How mutations change a modelled antibody interface on a Halanaerobiales L7Ae-family protein

Target, ribosomal protein L7Ae/L30e/S12e/Gadd45 from Halanaerobiales (possibly one domain of it): MINDNNNNKMLVGSKQTLKAIKNNEVKKIFLAEDIDQPLKFKILQAVKNNNIPIEIFASKNELGRVCGIDVSAATAALLK
Starting antibody Fv, heavy and light chains: VH: QVQLQQSGAELVRPGTSVKISCKASGYPFALYAMGWVKQRPGHGLEWIGDILAGIGLINYNEKFKGKATLTADTSSSTAYMQLSSLTSEDSAVYFCATYISGVWYWGQGTTLTVSS VL: DIQMTQSSSSFSVSLGDRTTITCKASEDISGFLAWFQQKPGNAPRLLISGASKLETGVPSRFSGSGSGKDYTLSITSLQTEDVATYYCQQNVQYPITFGGGTKLEIK

Where does the antibody sit? The modelled site joins target strand residues such as Lys28, Phe30, Glu55, Ile56 and Phe57 to helix residues such as Leu44, Lys48 and Val66, with loop residues including Glu33 and Asn6 around them. It therefore mixes greasy patches with charged side chains. In the starting model, heavy Tyr32 hydrogen-bonds to target Glu33, heavy Ser101 pairs with the target strand at Ile56, and light Phe32 rests on target Lys28, Phe30 and Leu78. Residues are numbered sequentially along each chain. Structures and outcomes here are all computed, and no measured affinity supports any of them.

What happens when G102R is made in CDR-H3 of the heavy chain, where the starting glycine has little contact with target Glu55?
Prediction: The modelled interface improves, and G102R joins the running best. Heavy Arg102 forms a salt bridge with target Glu55 and lies against target Phe57. Elsewhere, light Asp28 gives up its salt bridge with target Lys9, while the backbone of light Ser30 gains a hydrogen bond to target Asn8. The likely benefit is a positive charge placed beside an acidic residue.

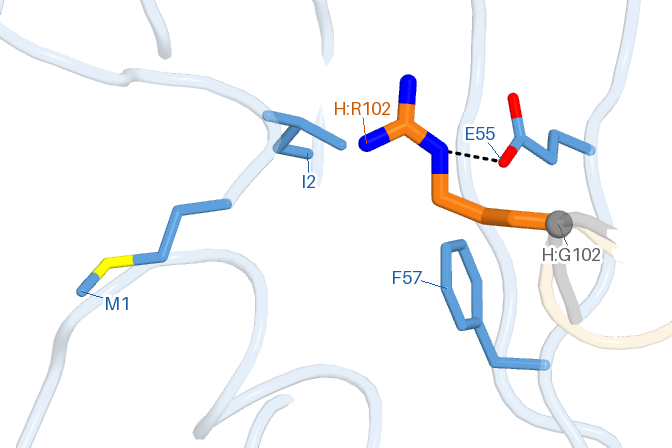
Heavy G102R, with the old side chain in gray, the new one in orange and target residues Met1, Ile2, Glu55 and Phe57 in blue. The close-ups each come from a single predicted structure, whose polar contacts are dashed; the description keeps to bonds found in a majority of the models.

Next to that arginine in CDR-H3, heavy Tyr99 hydrogen-bonds to target Glu55 and packs against it. What does Y99L do?
Prediction: It scores far above the running best and is carried forward. Heavy Leu99 keeps the packing on target Glu55 but cannot make the hydrogen bond. Heavy Arg102 also loses its salt bridge with target Glu55 and now packs on target Val66. A smaller, nonpolar side chain may simply fit better here, though the listed contacts do not account for so large a gain.

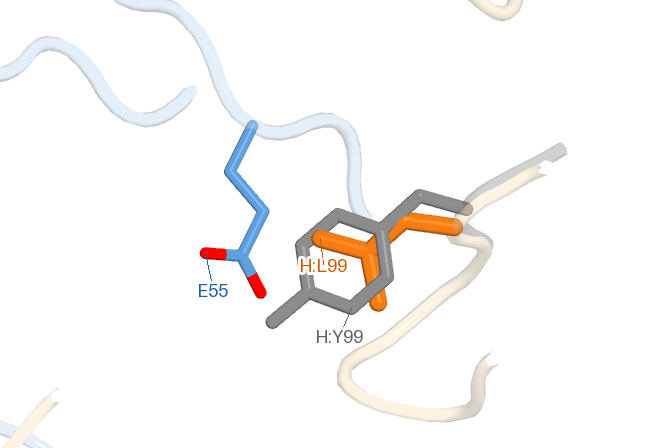
Heavy Y99L beside target Glu55.

Heavy Ile100, also in CDR-H3, only grazes target Ile56. Does I100L, a change of shape at nearly constant size, matter?
Prediction: The design scores below the running best, so isoleucine stays. Heavy Leu100 touches target Ile56 as lightly as before, but its neighbours suffer: heavy Ser101 loses its packing on target Phe57, and heavy Arg102 loses target Val66. A new hydrogen bond from light Asn91 to target Lys28 does not compensate. The different branching probably disturbs the loop more than it alters direct contact.

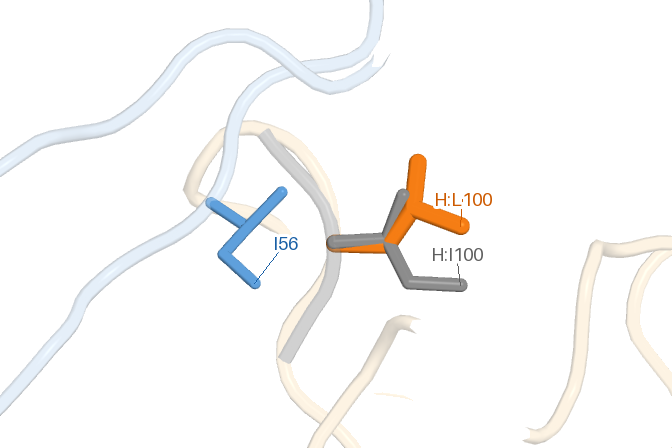
Heavy I100L beside target Ile56.

What if an acid is introduced near a lysine, with G56D in CDR-H2 of the heavy chain, close to target Lys48?
Prediction: Binding is expected to stay about the same, and the mutation is not adopted. Heavy Asp56 makes only slight contact with target Lys48, much like the glycine before it, and no salt bridge appears. Opposite charges seem to be of little help when they do not engage.

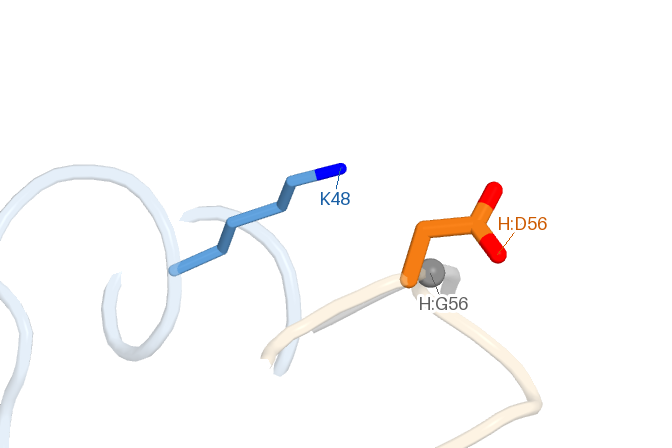
Heavy G56D near target Lys48.

Heavy Ser101 in CDR-H3 is busy: its backbone pairs with that of target Ile56, and its side chain hydrogen-bonds to target Glu62 and to the backbone of target Ala58. What does S101L do?
Prediction: This mutation is predicted to diminish binding, and serine is kept. Heavy Leu101 packs on target Ile56, Phe57 and Ala58, but all those hydrogen bonds disappear. Heavy Pro28, Leu31 and Tyr32 also lose their packing on target Glu33, despite new light-chain contacts with target Lys28, Asn51 and Ile52. Leucine is bulkier and cannot hydrogen-bond through its side chain, which probably explains the loss.

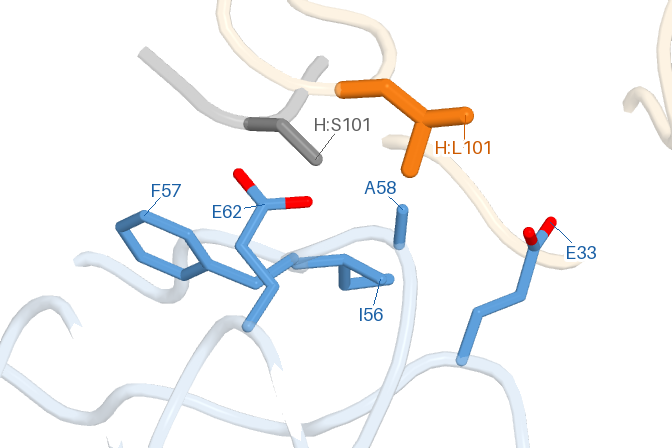
Heavy S101L with target Glu33, Ile56, Phe57, Ala58 and Glu62.

Can a flexible, greasy side chain replace the tyrosine in CDR-H1? Heavy Tyr32 both hydrogen-bonds to target Glu33 and packs on target Glu33 and Ile56, and the design tests Y32M.
Prediction: The modelled interface deteriorates, and tyrosine remains. Heavy Met32 keeps the packing on both target residues but loses the hydrogen bond to Glu33. New contacts from heavy Leu31, heavy Arg102 and light Asn91 do not rescue it. The missing polar group is a plausible cause.

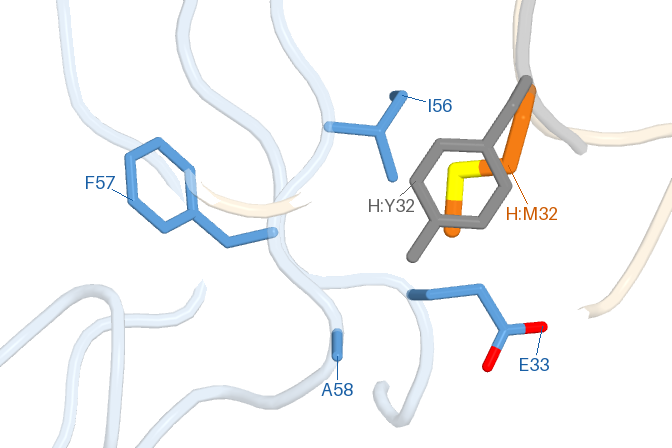
Heavy Y32M with target Glu33, Ile56, Phe57 and Ala58.

Turning to CDR-L3, the backbone of light Asn91 hydrogen-bonds to target Lys28. What follows from N91Q, which keeps the amide but lengthens the side chain?
Prediction: The design falls below the running best, and asparagine stays. The backbone hydrogen bond to target Lys28 survives, and the backbone of light Ser30 gains one to target Asn6, yet heavy Arg102 no longer packs on target Val66. The longer side chain may be harder to accommodate, but the contacts give only a partial explanation.

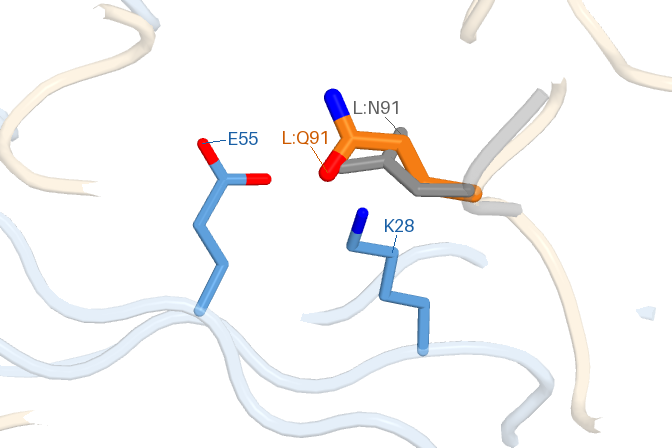
Light N91Q with target Lys28 and Glu55.

Back at heavy position 100 in CDR-H3, what does a large aromatic do in place of isoleucine, as in I100Y?
Prediction: The design scores far below the running best and is set aside. Heavy Tyr100 swaps a light touch on target Ile56 for an equally light one on target Glu33. Heavy Ser101 loses both its backbone pairing with target Ile56 and its packing on target Phe57, and heavy Tyr32 loses packing on target Glu33. The added bulk probably pushes the loop out of place.

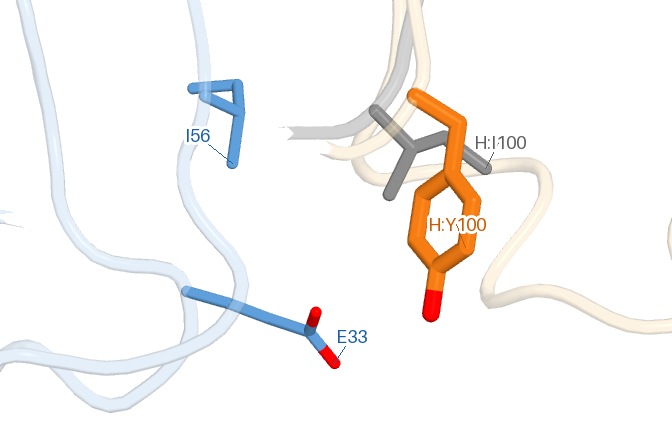
Heavy I100Y with target Glu33 and Ile56.

Light Ser52, in CDR-L2, has no steady contact with the target. Does S52V change anything?
Prediction: The outcome is essentially level, so the running best is unchanged. Light Val52 makes no steady target contact either. A side chain that does not reach the target would be expected to have little influence.

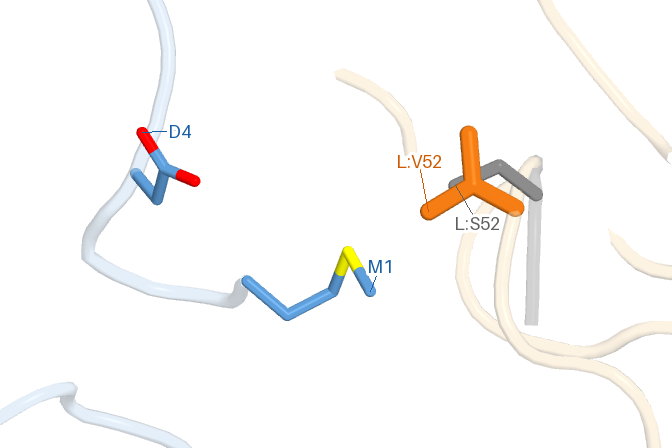
Light S52V with target Met1 and Asp4.

In CDR-H1, heavy Pro28 packs on target Glu33. What does P28T do there?
Prediction: It is predicted to boost binding, and the mutation is carried forward. Heavy Thr28 exchanges the packing for a hydrogen bond to target Glu33. Nearby, heavy Leu31 gains packing on target Ile56, and heavy Ile55 on target Lys48. Threonine's hydroxyl offers the acid a polar partner that proline lacks, a likely reason for the gain.

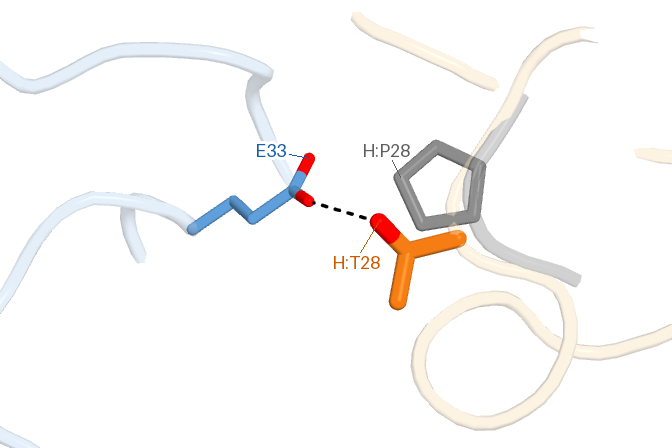
Heavy P28T beside target Glu33.

Light Phe32 in CDR-L1 packs on target Ile2, Lys28, Phe30 and Leu78. What does one extra hydroxyl do, in F32Y?
Prediction: The modelled interface deteriorates, and phenylalanine stays. Light Tyr32 gains a hydrogen bond to the backbone of target Ile2 but loses its packing on target Lys28, and light Ser30 loses its backbone hydrogen bond to target Asn8. A polar group may be poorly suited to this largely greasy pocket.

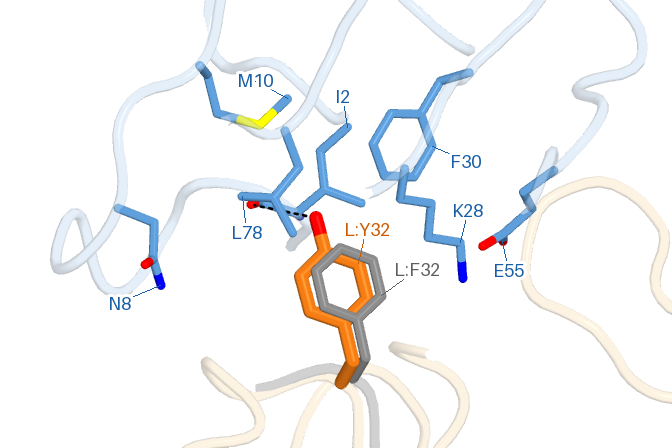
Light F32Y with target Ile2, Asn8, Met10, Lys28, Phe30, Glu55 and Leu78.

Heavy Tyr32 in CDR-H1 can also be altered more gently. What if Y32F removes only the hydroxyl and keeps the ring?
Prediction: Binding is expected to be far weaker, and tyrosine is retained. Heavy Phe32 still packs on target Glu33 and Ile56, but the hydrogen bond to Glu33 is gone. So are the one from heavy Thr28 to the same residue and heavy Leu31's packing on target Ile56. As the ring is preserved, the lost hydroxyl is the likely root of the problem.

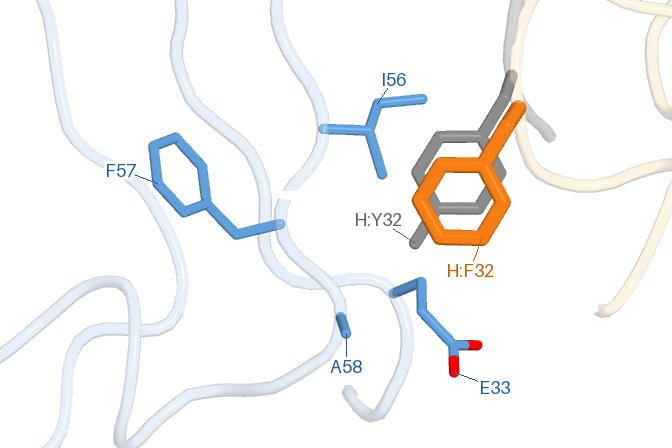
Heavy Y32F with target Glu33, Ile56, Phe57 and Ala58.

Light Gln93, in CDR-L3, lightly touches target Lys27 and Pro53. Does the negative charge of Q93D help beside that lysine?
Prediction: No clear change emerges, and glutamine stays. Light Asp93 retains only a slight touch on target Pro53, with no salt bridge to Lys27, and light Ser30 loses its backbone hydrogen bond to target Asn8. The charge probably goes unused.

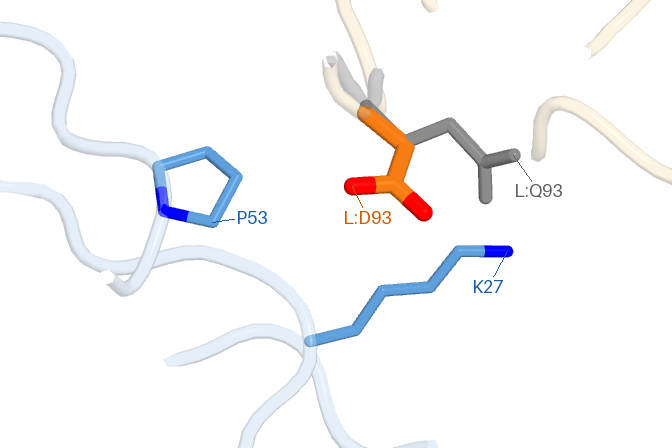
Light Q93D with target Lys27 and Pro53.

Heavy Gly54 in CDR-H2 has no steady target contact. What does a large aromatic achieve there, in G54F?
Prediction: The design roughly ties with the running best and is not adopted. Heavy Phe54 packs on target Lys40, Phe41 and Leu44, and heavy Leu31 also reaches Lys40. Why so much new contact brings no gain is not clear from the contacts; a cost to the glycine loop is possible.

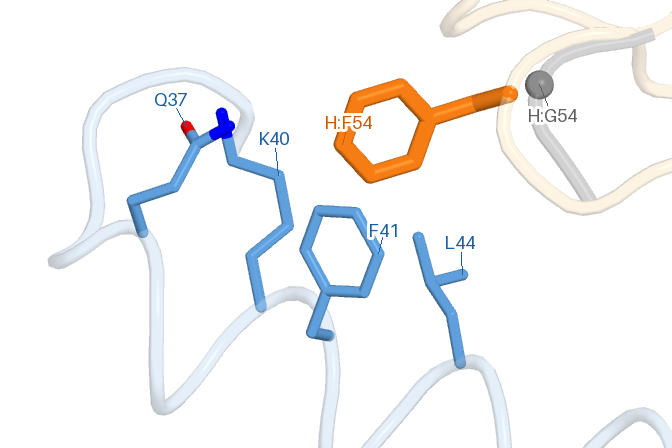
Heavy G54F with target Gln37, Lys40, Phe41 and Leu44.

Heavy Ile55 in CDR-H2 packs on target Leu44 and Lys48, and its backbone hydrogen-bonds to Lys48. What does trimming it with I55V do?
Prediction: The mutation is predicted to diminish binding, so isoleucine stays. Heavy Val55 keeps target Leu44 and the backbone hydrogen bond and gains target Phe41, but loses its packing on Lys48. Heavy Leu31 also loses target Ile56. The shorter side chain probably fills the site less well.

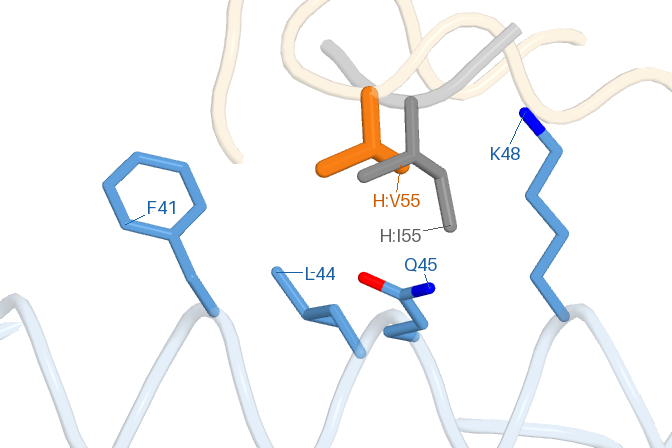
Heavy I55V with target Phe41, Leu44, Gln45 and Lys48.

Which design stands at the end? The overall best carries heavy G102R, Y99L and P28T, and is predicted to bind far better than the starting antibody.
Final antibody Fv, heavy and light chains: VH: QVQLQQSGAELVRPGTSVKISCKASGYTFALYAMGWVKQRPGHGLEWIGDILAGIGLINYNEKFKGKATLTADTSSSTAYMQLSSLTSEDSAVYFCATLISRVWYWGQGTTLTVSS VL: DIQMTQSSSSFSVSLGDRTTITCKASEDISGFLAWFQQKPGNAPRLLISGASKLETGVPSRFSGSGSGKDYTLSITSLQTEDVATYYCQQNVQYPITFGGGTKLEIK

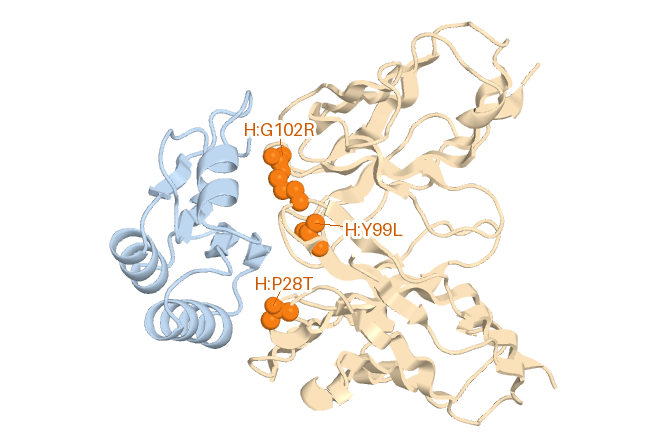
The whole final complex, with the target in pale blue, the binder in pale orange and the side chains that differ from the start as orange spheres.

What does this target want from a binder? The predictions favor polar side chains facing target Glu33: tyrosine at heavy 32, where both methionine and phenylalanine lose ground, and threonine rather than proline at heavy 28. In CDR-H3 they favor leucine over tyrosine at 99, isoleucine over leucine or tyrosine at 100, and a small, hydrogen-bonding serine over leucine at 101. Arginine beats glycine at heavy 102, but its salt bridge with target Glu55 is absent once Leu99 is present, so charge alone may not explain its value; in the final model it packs on target Phe57 and Val66. Isoleucine at heavy 55 suits target Leu44 and Lys48 better than valine. On the light chain, phenylalanine is favored over tyrosine at 32, and asparagine over glutamine at 91. The mutations tried at heavy 54 and 56 and light 52 and 93 change little. The things to avoid are bulk at heavy 100 and 101, loss of the hydroxyl at heavy 32, and the assumption that a new contact or a nearby opposite charge must help.